Client: Which surface of the target does this antibody cover?

Consultant: The target is a peptidase A2 domain-containing protein from unclassified Candidatus Altiarchaeales. The Fv covers a hydrophobic patch of strand and loop residues, flanked by acidic loops. Every structure and binding effect here is computed rather than measured.

Client: This is the target sequence: MSEAKMEFDYIDNVPIIRATVTNKDKEMSIYFFVDSGADITMIPISAAKRLGFTKWDNKLLFAEGVGGGKIPYFIRKVNISVGNKKFESEIACALSDDVPFLFGRKSFNGTICFNEKRKKIIFNE

And this is the starting Fv: VH: EVQLQQSGAELVKPGASVKLSCTASGFNIPYAQMHWVKQRPEKGLEWIGRINPQTGVTKYDPKFQDKATITADTSSNTAYLQLSSLTSEDTAVYYCAGWMPIPKQYWGQGTTLTVSS VL: DIQMTQSPASLSASVGETVTITCRASGNIGNRLAWYQQKQGKSPQLLVYNANKLADGVPSRFSGSGSGTQYSLKINSLQPEDFGSYYCQHDLLGLITFGGGTKLEIK

Consultant: Numbering runs sequentially along each chain. H: and L: mark the binder's heavy and light chains, and unprefixed residues are the target's. Initially, CDR-H1 lies against Ile11, Asp12, Ile16 and Tyr31. CDR-H2 meets Tyr31, Arg50, Asp97, Asp98 and Phe101, while CDR-H3 rests on Val14 and Phe33. Each round is compared with the reference, the best design so far.

Client: Does H:Asn28→Leu make the antibody a weaker binder?

Consultant: No, it is predicted to be a stronger one, and it becomes the reference. This CDR-H1 asparagine has no stable contact, whereas leucine lies against Tyr31, and H:Tyr106 gains a hydrogen bond to Asp12. A nonpolar side chain plausibly suits the aromatic ring better than an amide.

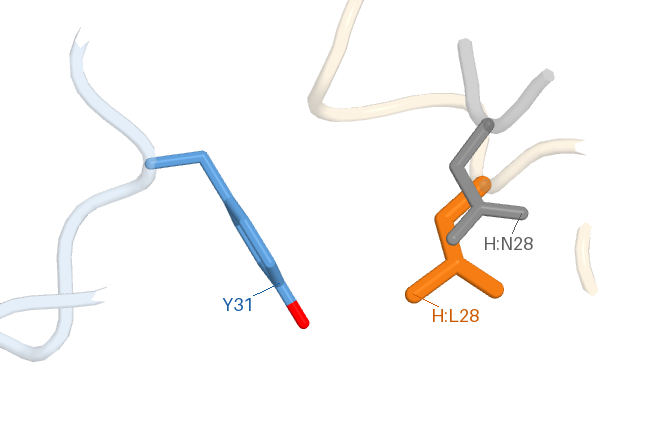
H:Asn28→Leu beside Tyr31, with the old side chain gray, the new one orange and the target blue. Only one of the repeated predictions is pictured each time, with dashes for its possible hydrogen bonds; only those that persist from model to model count as bonds in the text.

Client: Does H:Pro30→Gly compromise binding relative to the reference?

Consultant: Yes, severely in the prediction, so proline stays. Its ring in CDR-H1 sits against Tyr31, which glycine only grazes. The substitution probably costs both nonpolar surface and loop rigidity.

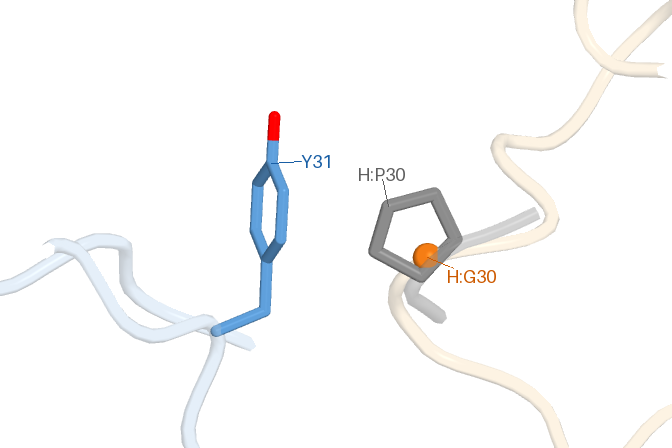
H:Pro30→Gly near Tyr31.

Client: Could H:Met100→Gln boost affinity?

Consultant: No, it is predicted to reduce binding sharply, and methionine stays. In CDR-H3, methionine leans on Val14; with glutamine, the complex cannot be modelled reliably. The side chains are similar in length, so a polar amide may be unwelcome on this hydrophobic spot.

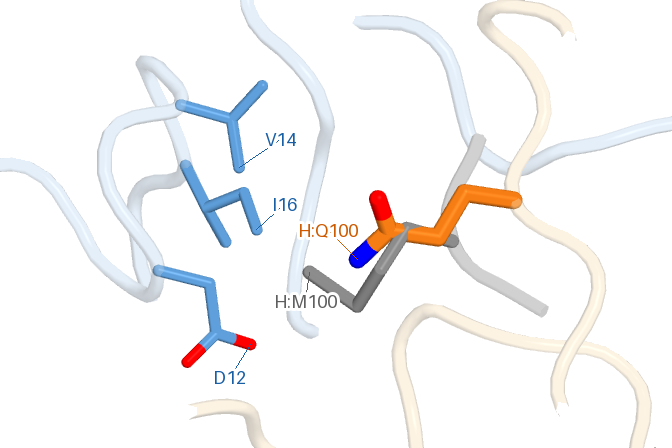
H:Met100→Gln with Asp12, Val14 and Ile16.

Client: What are H:Gly56→Asp and L:Arg32→Tyr together likely to do to binding?

Consultant: They are expected to enhance it, and both enter the reference. In CDR-L1, arginine contacts Val66, while tyrosine settles against Gly67, where a flat ring can approach the backbone closely. In CDR-H2, glycine and aspartate alike only brush Arg50, though aspartate offers an opposite charge. This round cannot divide the credit.

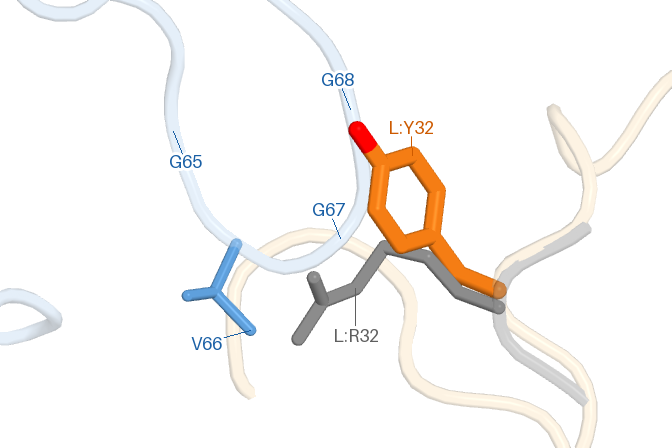
L:Arg32→Tyr beside Gly65, Val66, Gly67 and Gly68.

Client: Does L:Asn31→Leu make it a weaker binder?

Consultant: Yes, weaker by prediction, so the reference stands. Neither residue at this CDR-L1 position holds a steady contact with the target, which leaves the loss unexplained.

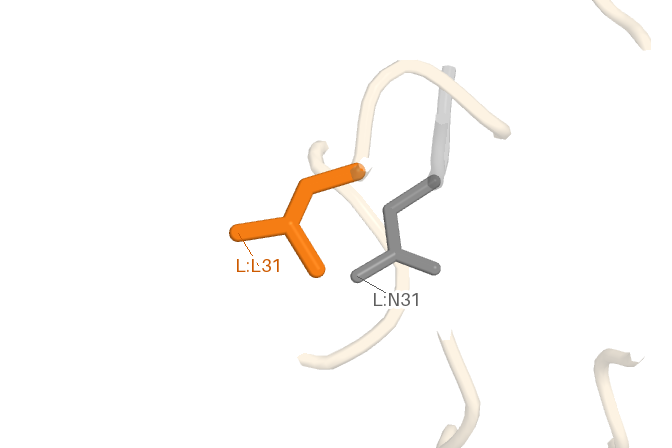
L:Asn31→Leu, with no target residue close enough to draw.

Client: Do H:Leu28→Gln and H:Val57→Ile compromise binding?

Consultant: Yes, the computed loss is large, and neither is kept. In the reference, the leucine touches Tyr31 and the CDR-H2 valine touches Asp97, but the variant has no dependable placement. Polarity beside Tyr31, extra bulk beside Asp97, or both could be responsible.

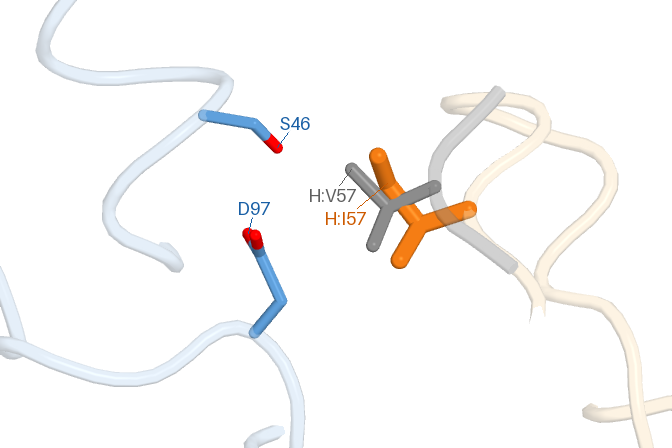
H:Val57→Ile near Ser46 and Asp97.

Client: Could H:Pro101→Trp strengthen binding?

Consultant: No, modelled binding is far weaker, so proline remains. This CDR-H3 residue nestles against Phe33, and with tryptophan the binding arrangement becomes uncertain. I suspect the indole is too large, or the loop needs proline's constrained backbone.

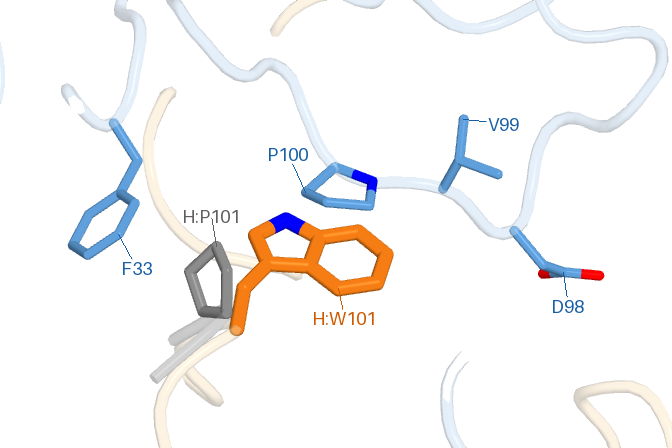
H:Pro101→Trp with Phe33, Asp98, Val99 and Pro100.

Client: What's H:Lys59→Arg likely to do?

Consultant: Little or nothing, according to the prediction, and lysine stays. Both form a salt bridge from CDR-H2 to Asp98, suggesting that either positively charged group serves.

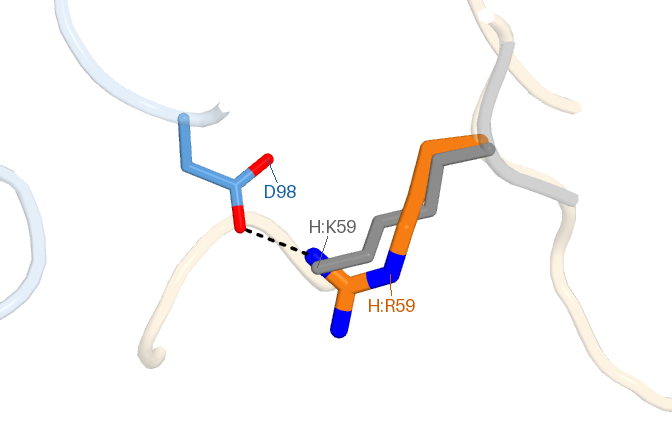
H:Lys59→Arg beside Asp98.

Client: Does reverting with L:Tyr32→Arg make it a weaker binder?

Consultant: No, predicted binding is about unchanged, and the reference keeps tyrosine. The ring lies on Gly67, which arginine scarcely reaches, yet that contact seems dispensable here. This points to H:Gly56→Asp as the main source of the earlier paired gain.

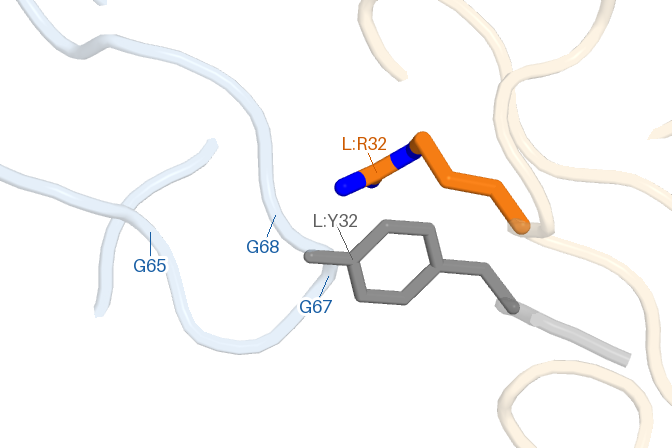
L:Tyr32→Arg near Gly65, Gly67 and Gly68.

Client: Do H:Tyr31→Ser and H:Gln33→Ser compromise binding?

Consultant: Yes, they are expected to, and both are dropped. In CDR-H1, H:Tyr31 spans Ile11, Ile16 and the target's own Tyr31; serine instead hydrogen-bonds to Asp12. H:Phe27 and the H:Leu28 backbone also pick up Asp12, while H:Tyr106 loses its bond there. Neither H:Gln33 nor its replacement engages the target steadily. Lost aromatic packing is a plausible cause, although the substitutions are not separated.

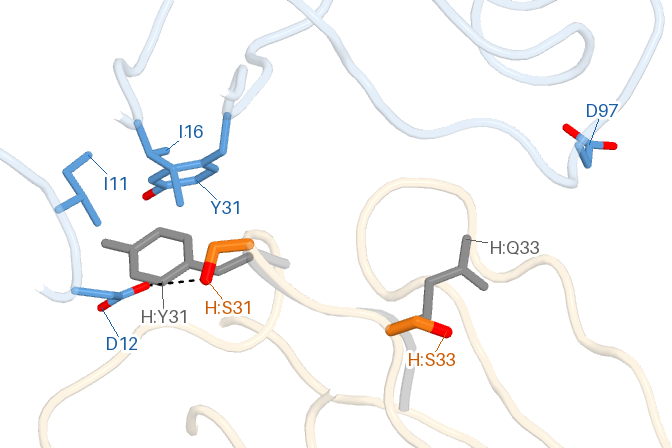
H:Tyr31→Ser and H:Gln33→Ser with Ile11, Asp12, Ile16, Tyr31 and Asp97.

Client: Could H:Asp56→Glu boost affinity?

Consultant: No, computed affinity falls substantially, so aspartate stays. Both acids only skim Arg50, and the contacts do not explain the gap. Charge alone seems insufficient; aspartate may better suit a CDR-H2 turn that began with glycine here.

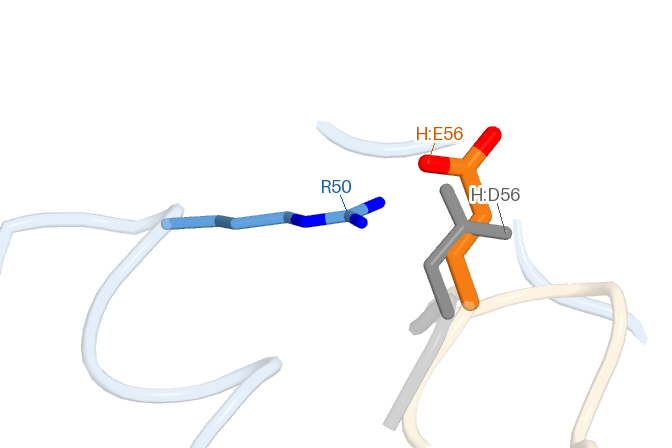
H:Asp56→Glu near Arg50.

Client: What's H:Met100→Trp likely to do to binding?

Consultant: It is predicted to diminish it greatly, and methionine is retained. Its contact with Val14 gives way to a complex with no trustworthy orientation. Taken with glutamine, this suggests a site that needs a side chain both nonpolar and slender.

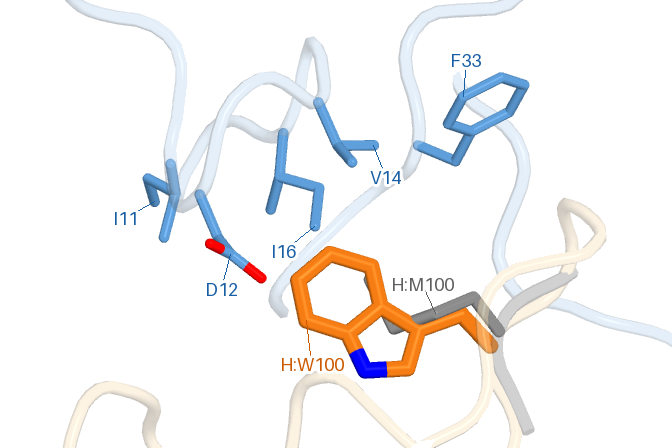
H:Met100→Trp among Ile11, Asp12, Val14, Ile16 and Phe33.

Client: Does H:Val57→Ala make it a weaker binder?

Consultant: No, it is modelled as a stronger one and becomes the reference. Alanine keeps valine's contact with Asp97. Meanwhile, in CDR-L3, L:Leu92 comes to rest on Gly67, and L:Leu93 meets Gly65 and forms a backbone-to-backbone hydrogen bond with Val66. Less bulk may let the whole Fv seat better, which would also fit the loss with the isoleucine-containing pair.

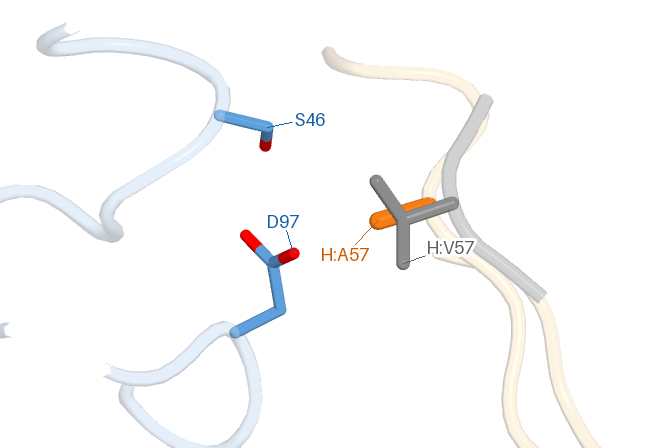
H:Val57→Ala near Ser46 and Asp97.

Client: Do L:Asn31→Leu and L:Leu95→Phe compromise binding relative to this reference?

Consultant: Yes, predicted binding is weaker, and neither carries forward. L:Leu31 just grazes Gly67, where asparagine has no lasting contact, and neither leucine nor phenylalanine at the CDR-L3 position holds the target. Elsewhere, H:Arg50 loses its hydrogen bond to the Asp97 backbone, H:Met100 leaves Val14, and L:Asp91 leaves Val66. The pair may shift the loops indirectly.

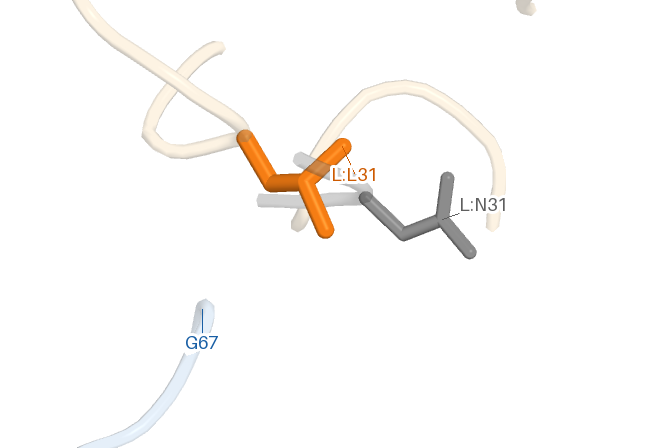
L:Asn31→Leu near Gly67.

Client: Could L:Asn31→Leu alone boost affinity on this reference?

Consultant: No, it is expected to reduce binding sharply, so asparagine stays. Leucine again makes only glancing contact with Gly67. L:Tyr32 gains a hydrogen bond to the Val66 backbone, but L:Asp91, L:Leu92 and L:Leu93 lose their packing on Val66, Gly67 and Gly65, respectively. Every variant with this leucine fares worse, so asparagine may help organise the light-chain loops.

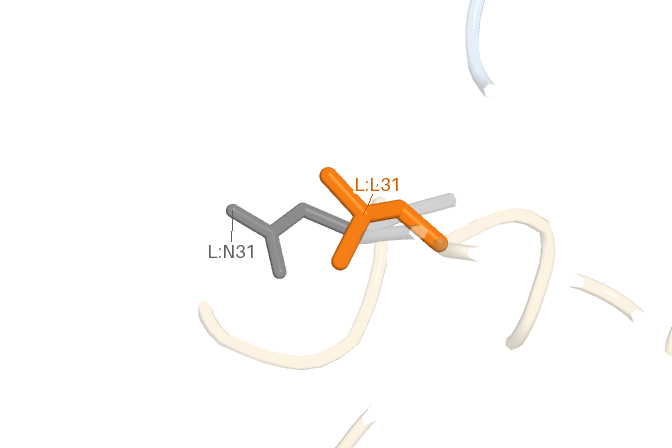
L:Asn31→Leu, with no target residue within drawing range.

Client: Which design comes out best overall?

Consultant: The one carrying H:Asn28→Leu, H:Gly56→Asp, H:Val57→Ala and L:Arg32→Tyr. It is predicted to bind far better than the start, with a confidently modelled interface.

Its sequence is: VH: EVQLQQSGAELVKPGASVKLSCTASGFLIPYAQMHWVKQRPEKGLEWIGRINPQTDATKYDPKFQDKATITADTSSNTAYLQLSSLTSEDTAVYYCAGWMPIPKQYWGQGTTLTVSS VL: DIQMTQSPASLSASVGETVTITCRASGNIGNYLAWYQQKQGKSPQLLVYNANKLADGVPSRFSGSGSGTQYSLKINSLQPEDFGSYYCQHDLLGLITFGGGTKLEIK

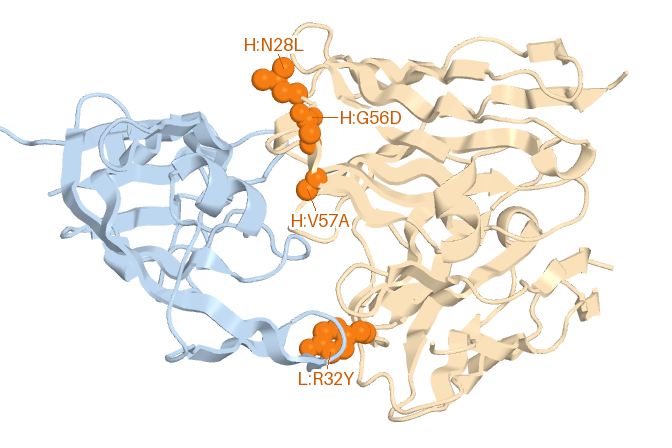
The whole final complex, with the target pale blue, the binder pale orange and side chains that differ from the start as orange spheres.

Client: So what does this target want from a binder?

Consultant: The predictions favor close nonpolar packing on the central patch: H:Pro30 on Tyr31, aromatic H:Tyr31 across Ile11, Ile16 and Tyr31, slender H:Met100 on Val14, and compact H:Pro101 with H:Ile102 on Phe33. H:Gln54 and H:Thr55 cover Phe101 and hydrogen-bond through their backbones to Arg50. Leucine is favored over asparagine at H:28, although its Tyr31 contact is not evident in the final model.

The acidic flanks suit positive charges and hydrogen-bond donors. H:Arg50 and H:Lys59 pair with Asp98, with arginine also acceptable at H:59, while H:Lys104 and H:Tyr106 engage Asp12. The predictions also favor short side chains in CDR-H2, aspartate at H:56 and alanine at H:57, along with CDR-L3 lying against the glycine-rich stretch around Val66. L:32 accepts tyrosine or arginine.

They disfavor glycine at H:30, glutamine or tryptophan at H:100, tryptophan at H:101, glutamate at H:56 and leucine at L:31. Paired substitutions also caution against shrinking H:Tyr31 or enlarging H:57.